The binder covers a mostly helical patch on CreB, a transcriptional regulatory protein from Rhodobacterales. Valines, tyrosines, a serine and a proline lie on this surface among charged arginines and glutamates. The binder is a helical miniprotein of 91 residues.

Target sequence: MSARSGPVHTIGGLRFDHAARSLKGADGPLDIPRREVALFERLLMADGRIVSKQILLDSLYGTGADVDEPVVEVYVSRLRKRLQPHGISITVKRGLGYMMQAVP

Starting binder sequence: QSPLEALYRAIRDIGRRDNEDAQALARPVSSLVAKEDEIRRQASSDDGPVGELARRALAGDITALIILVAFLTPDVDETLRRISRLRRAVQ

Here is the predicted structure of the unmutated complex.
Amino acid sequence: MSARSGPVHTIGGLRFDHAARSLKGADGPLDIPRREVALFERLLMADGRIVSKQILLDSLYGTGADVDEPVVEVYVSRLRKRLQPHGISITVKRGLGYMMQAVP
Amino acid sequence: QSPLEALYRAIRDIGRRDNEDAQALARPVSSLVAKEDEIRRQASSDDGPVGELARRALAGDITALIILVAFLTPDVDETLRRISRLRRAVQ
Repeated sequence: MSARSGPVHTIGGLRFDHAARSLKGADGPLDIPRREVALFERLLMADGRIVSKQILLDSLYGTGADVDEPVVEVYVSRLRKRLQPHGISITVKRGLGYMMQAVP
Repeated sequence: QSPLEALYRAIRDIGRRDNEDAQALARPVSSLVAKEDEIRRQASSDDGPVGELARRALAGDITALIILVAFLTPDVDETLRRISRLRRAVQ
């Protein structure tokens, strides 16, 4: 289990500012849609641990949202594509959820 | 006939019945059909997530098709809401 290391958290080639809820890469700020930022933050806070689909869905839409689409997988797929150039992967663990980690 | 072409024909047919959501999805779905050769290459040669998504889409997996359409649209929330409404209307 990891603790927060202050207002900025680094993973791969990115820095996440928790207060601003913003991402910066080597070339400056990334223009990331707010739902993908929410997904990223939840995975980042888990510090490499698996986060269930339900927890991620709650992070995207709030508890009790009436969403009958596989919404989490759609947003994970988009976020994965955005993060790949920065040395960050999102791995599915079937039946359990998703985890995010830096790629060596 | 591929699942991508089948999706396009279904969306086009529904759009011809004055369904606004189907009309809005026609262009991104048409663009997806235009990429079918690339998707087939990814399915056969990519062992990672891109290849897996391609293989699922070519097998007709609805989630994979939705993901691919969402990649081709600028507003994912709007696209997903349109798809959800459309699926309820045709159930």

All structures here are generated by a model, and every effect on binding is a prediction made from them, with nothing measured. Each step is compared with the parent, the best design up to that point.

The first step puts arginine in place of the binder's Ile67 and glutamate in place of Leu80, and the pair ranks worse. In the parent, Ile67 rests on the target's Glu73 and Val74, and Leu80 on its Val71 and Val74. The variant cannot be placed reliably. Charges probably suit these valines poorly, though the cost cannot be divided between the edits.

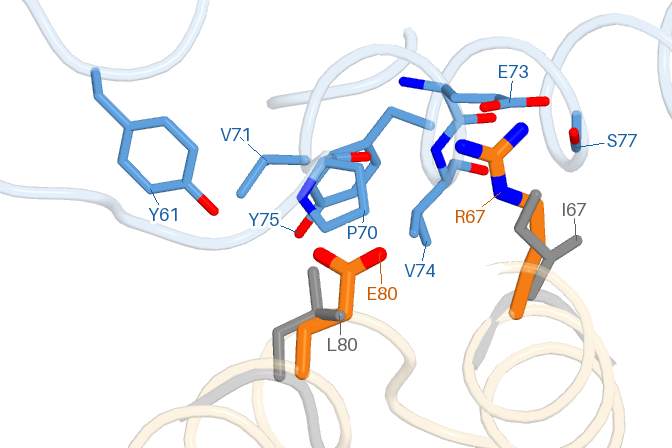
Arginine in place of Ile67 and glutamate in place of Leu80, overlaid on the parent's pose near target Val71, Glu73 and Val74, with old side chains gray, new ones orange and target residues blue. Dashes in these pictures mark polar contacts in a single prediction; only those that persist from model to model count as bonds in the text.

Glycine in place of the binder's Ile67 underperforms the parent in silico. No dependable complex emerges, but glycine has no side chain to lay against the target's Glu73 and Val74, and its flexibility may also loosen the binder's fourth helix.

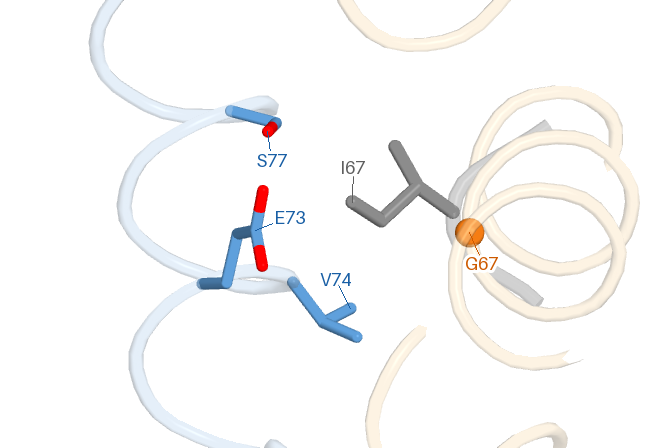
Glycine in place of Ile67, overlaid on the parent's pose beside target Glu73, Val74 and Ser77.

With glutamate in place of Thr63, also in the binder's fourth helix, the design ranks worse. The threonine lies against the target's Glu73, so the edit would bring two acids together. Repulsion is a plausible cause, although the variant's position on the target is uncertain.

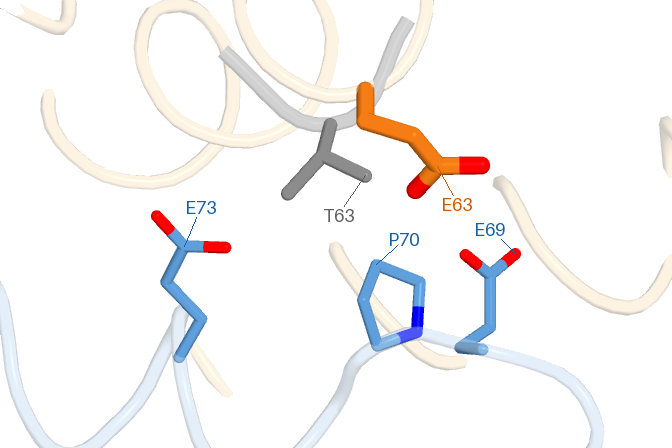
Glutamate in place of Thr63, set on the parent's pose near target Glu69, Pro70 and Glu73.

Leucine in place of the binder's Ile67 ranks worse, and the model settles on no clear arrangement. Leucine matches isoleucine in size and is similarly hydrophobic, but it branches one carbon farther from the backbone. This suggests that shape matters against the target's Glu73 and Val74.

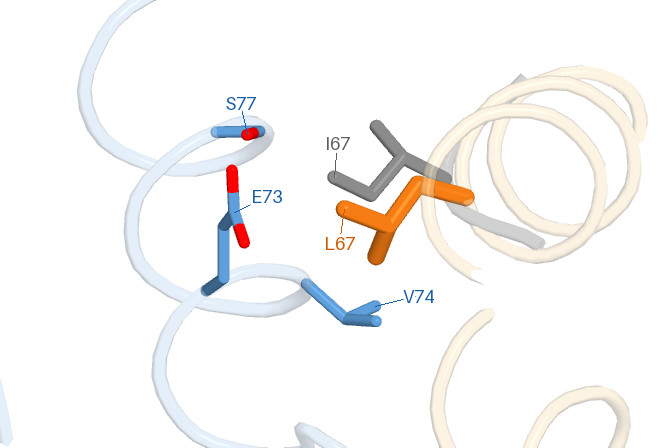
Leucine in place of Ile67, superimposed on the parent's pose with target Glu73, Val74 and Ser77.

Proline in place of Asp77 and leucine in place of Arg88, both in the binder's fifth helix, together underperform in silico. The parent's Asp77 forms a salt bridge with the target's Arg35 and hydrogen bonds with its Tyr61 and Tyr75, whereas Arg88 only grazes target Asp68. Loss of the aspartate's network seems the likelier cause, but the edits are not separated and the new contacts are unresolved.

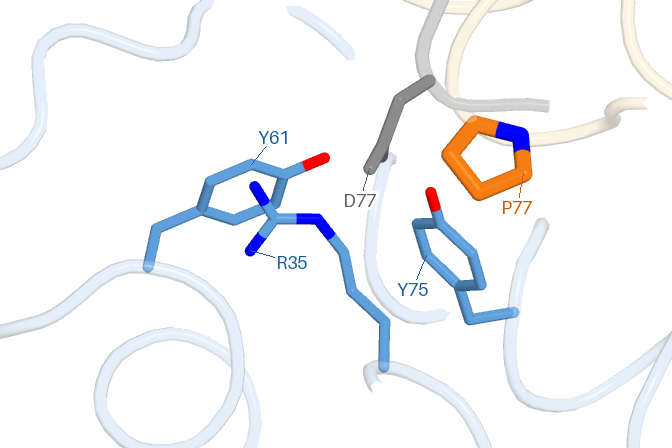
Proline in place of Asp77, overlaid on the parent's pose among target Arg35, Tyr61 and Tyr75.

The next step combines glutamate in place of the binder's Asp77 with phenylalanine in place of Leu80, and it ranks worse. Both edits keep the chemistry and add size. A longer acid might overshoot the target's Arg35, Tyr61 and Tyr75, or the ring might crowd its Val71 and Val74. Without a trustworthy structure, either remains possible.

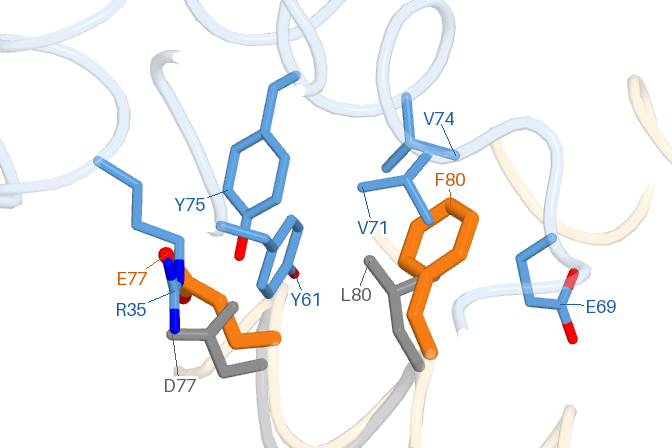
Glutamate in place of Asp77 and phenylalanine in place of Leu80, set on the parent's pose near target Arg35, Tyr61, Val71 and Val74.

Isoleucine in place of the binder's Val76 ranks worse. The valine, early in the fifth helix, nestles against the target's Tyr75 and Arg78. Isoleucine adds just one carbon, yet the binder's placement becomes doubtful, which may mean there is little spare room here.

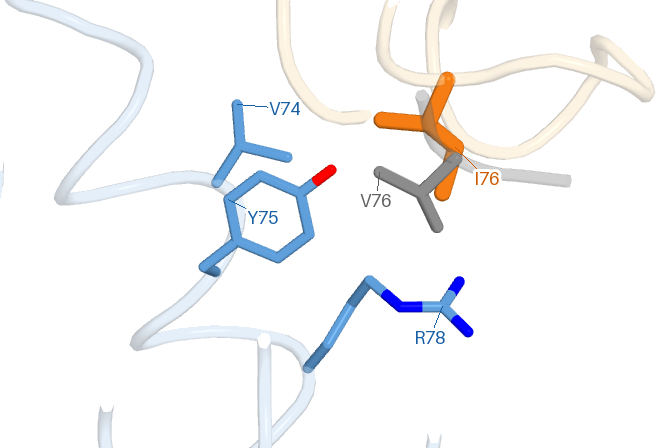
Isoleucine in place of Val76, beside target Val74, Tyr75 and Arg78.

Histidine in place of the binder's Phe71 outperforms the starting design in silico, and this variant becomes the parent. The phenylalanine, in the fourth helix, leans on the target's Ser77 and Arg78. Histidine keeps the arginine contact and adds a hydrogen bond to the serine. These polar neighbours may prefer something other than a bulky, rigid hydrocarbon ring.

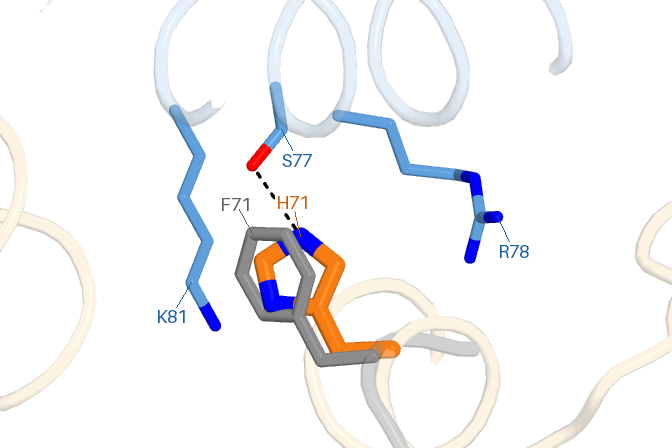
Histidine in place of Phe71, with target Ser77, Arg78 and Lys81.

With proline in place of the binder's Val76, the design ranks far worse. Whether any of valine's packing against the target's Tyr75 and Arg78 survives is unclear, since no convincing complex is predicted. Proline restricts the backbone and lacks an amide hydrogen, which this particular parent may accommodate poorly.

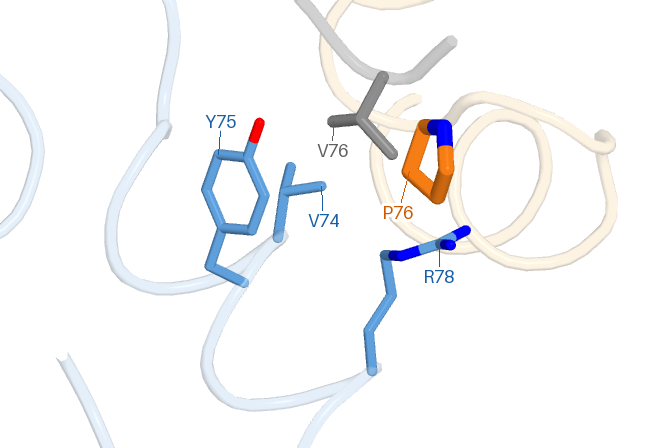
Proline in place of Val76, overlaid on the parent's pose near target Val74, Tyr75 and Arg78.

Asparagine in place of the binder's Thr63, together with methionine in place of His71, ranks better, and both edits carry forward. The parent's threonine touches the target's Pro70 and Glu73, while asparagine keeps only Pro70. Methionine gives up the hydrogen bond to target Ser77, lies against both Ser77 and Arg78, and makes a backbone hydrogen bond with the arginine.

Elsewhere, binder Ile67 now reaches target Pro70, binder Ala70 meets target Val74, and binder Thr73 gains a backbone hydrogen bond with target Arg78. A flexible methionine might let the fourth helix settle more closely, but neither edit can be credited alone.

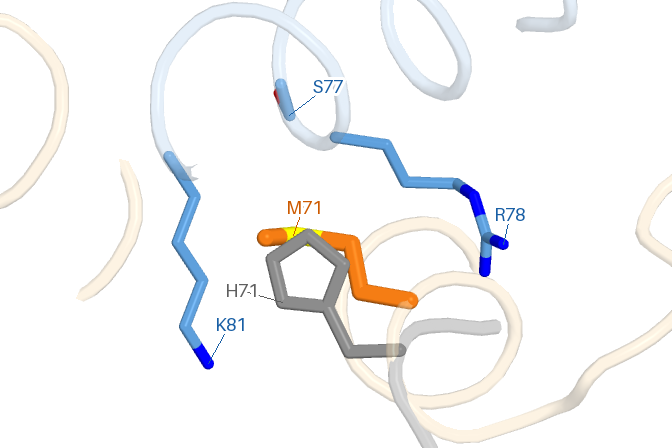
Methionine in place of His71, beside target Ser77, Arg78 and Lys81.

Leucine in place of the binder's Val76 underperforms in silico by a wide margin. In this parent the valine fits against the target's Val74, Tyr75 and Arg78, while the leucine variant finds no secure position. As with isoleucine, the extra bulk may be more than the site can hold.

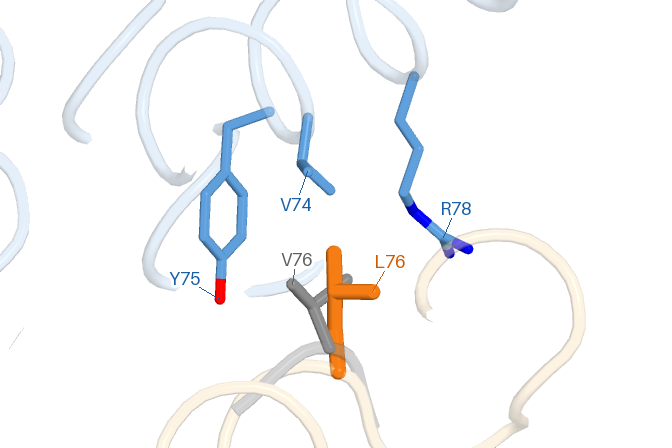
Leucine in place of Val76, with target Val74, Tyr75 and Arg78.

Valine in place of the binder's Ile67 ranks better and is kept. It touches the same target residues, Pro70, Glu73 and Val74, so the contacts alone do not explain the gain. Given the earlier glycine and leucine results, a reasonable inference is that the site favors a compact hydrophobic side chain branched next to the backbone.

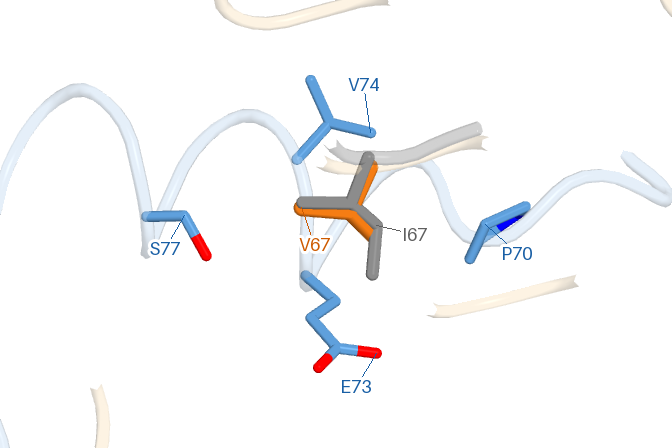
Valine in place of Ile67, near target Pro70, Glu73, Val74 and Ser77.

A binder with tyrosine in place of Leu53 and glutamate in place of Thr73 ranks far worse. The parent's Leu53, in the third helix, only brushes the target's Glu73 and Ser77, and its loop residue Thr73 makes a backbone hydrogen bond with target Arg78. The variant's geometry is too uncertain to tell whether the large ring, the new charge or both are responsible.

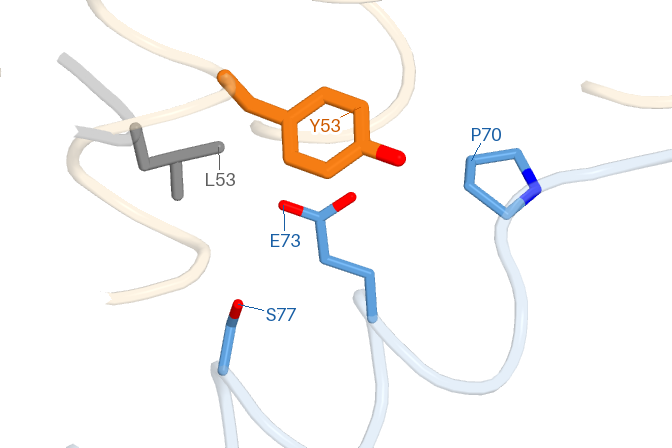
Tyrosine in place of Leu53, superimposed on the parent's pose with target Pro70, Glu73 and Ser77.

Proline in place of Val76, now on a binder carrying Asn63, Val67 and Met71, ranks about level with the parent and is not adopted. Proline holds the contacts with the target's Tyr75 and Arg78 and loses the one with Val74. The same edit is very costly on the His71 parent, so its effect appears to depend on the surrounding interface.

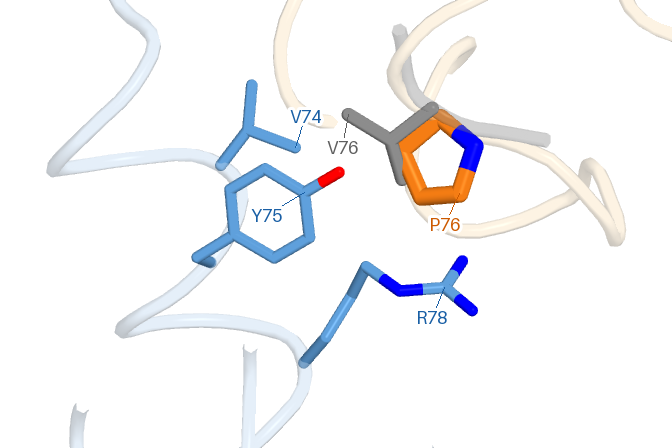
Proline in place of Val76, beside target Val74, Tyr75 and Arg78.

Aspartate in place of the binder's Ala22 ranks far worse, leaving the complex poorly defined. This alanine lies in the second helix and has no consistent contact with the target, so the interface offers no explanation. Aspartate is charged and a weak helix former, and it may disturb the binder's own fold.

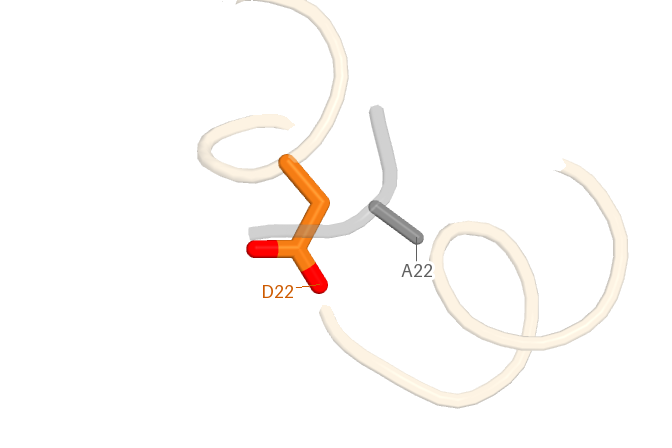
Aspartate in place of Ala22, overlaid on the parent's pose, with no target residue near enough to draw.

Leucine in place of the binder's Thr73 leaves the ranking essentially unchanged, and the parent stays. The loop keeps its backbone hydrogen bond with target Arg78, although binder Leu80 loses touch with target Val74. A bond made through the backbone may explain why such a different side chain is tolerated.

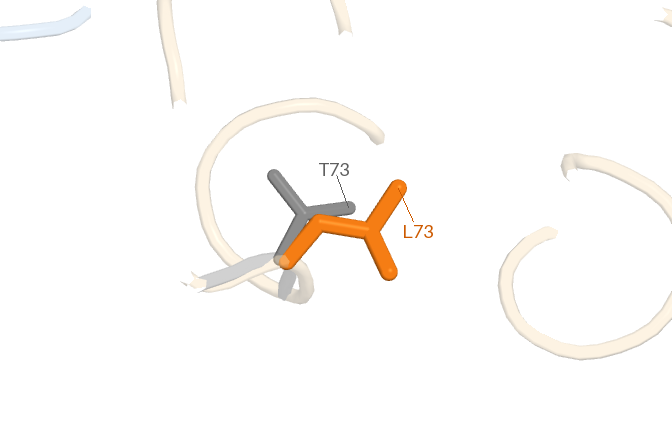
Leucine in place of Thr73, with no target residue close enough to be shown.

Glutamate in place of the binder's Pro49 and phenylalanine in place of Asn63 together underperform heavily in silico. The glutamate, in the third helix, keeps proline's contact with target Arg80 and adds target Val92. The phenylalanine keeps target Pro70 and adds target Glu69. Meanwhile, Glu69 loses its packing with binder Ser84 and its salt bridge with binder Arg87. The new contacts may come at the expense of the fifth helix's hold on that acid, though neither edit is tested alone.

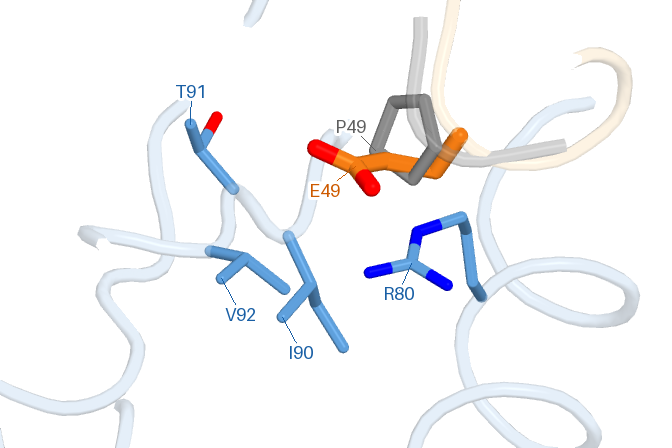
Glutamate in place of Pro49, near target Arg80, Ile90, Thr91 and Val92.

With glutamine in place of the binder's Thr73 and proline in place of Val76, the design ranks better, and both edits are kept. Glutamine preserves the backbone hydrogen bond with target Arg78, and proline sits against the target's Tyr75 and Arg78 without reaching Val74. Proline alone makes little difference on this parent, which points to the glutamine or to the combination. The contacts do not show why.

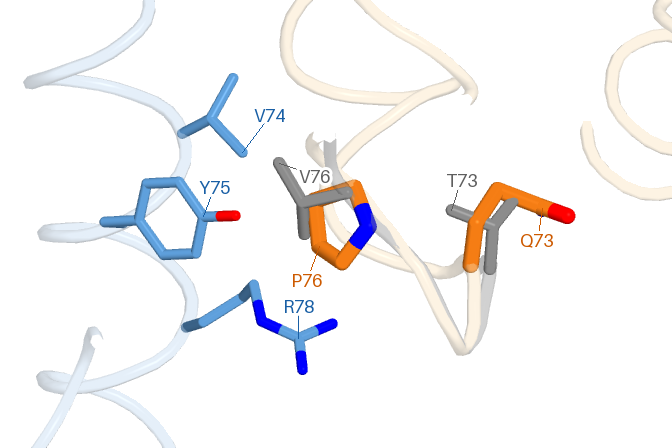
Glutamine in place of Thr73 and proline in place of Val76, with target Val74, Tyr75 and Arg78.

This design is the best overall. It carries Asn63, Val67, Met71, Gln73 and Pro76, ranks far better than the start, and has a confidently predicted interface.

Final binder sequence: QSPLEALYRAIRDIGRRDNEDAQALARPVSSLVAKEDEIRRQASSDDGPVGELARRALAGDINALIVLVAMLQPDPDETLRRISRLRRAVQ

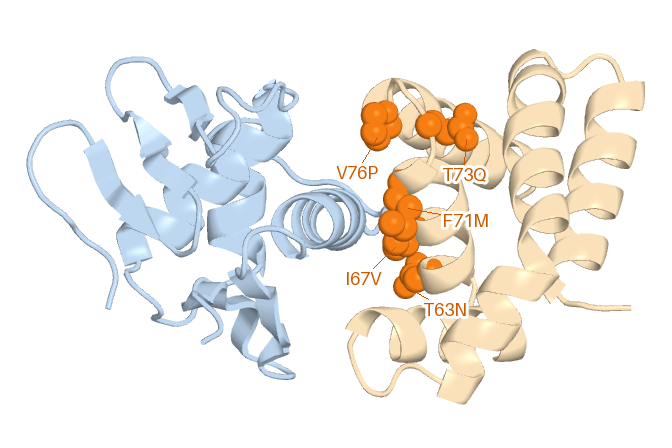
The whole final complex, with the target pale blue, the binder pale orange and the side chains that differ from the start as orange spheres.

The predictions favor a binder that covers the target's Pro70, Val71 and Val74 with closely fitted hydrophobic side chains, here Ile66, Val67, Ala70 and Leu80. Valine does best of those tried at binder position 67. At binder position 76, against target Tyr75 and Arg78, they favor valine or, with suitable neighbours, proline. Target Arg78 also makes backbone hydrogen bonds with binder positions 71 and 73. Histidine improves on phenylalanine at 71, and methionine paired with Asn63 does better still, while glutamine at 73 is favored in company with Pro76.

Around this centre, the best design pairs opposite charges: binder Asp77 with target Arg35, binder Arg56 with target Glu73, and binder Arg87 with target Glu69. The aspartate also hydrogen bonds to the target's Tyr61 and Tyr75, though no step isolates any of these pairs. The predictions argue against larger side chains at binder position 76, glycine or leucine at 67, and acids at 63 or, away from the interface, at 22. With less certainty, because the edits come in pairs, they also discourage replacing Asp77, putting charges over the target's valines, and adding bulk near its Glu69 at the cost of that salt bridge.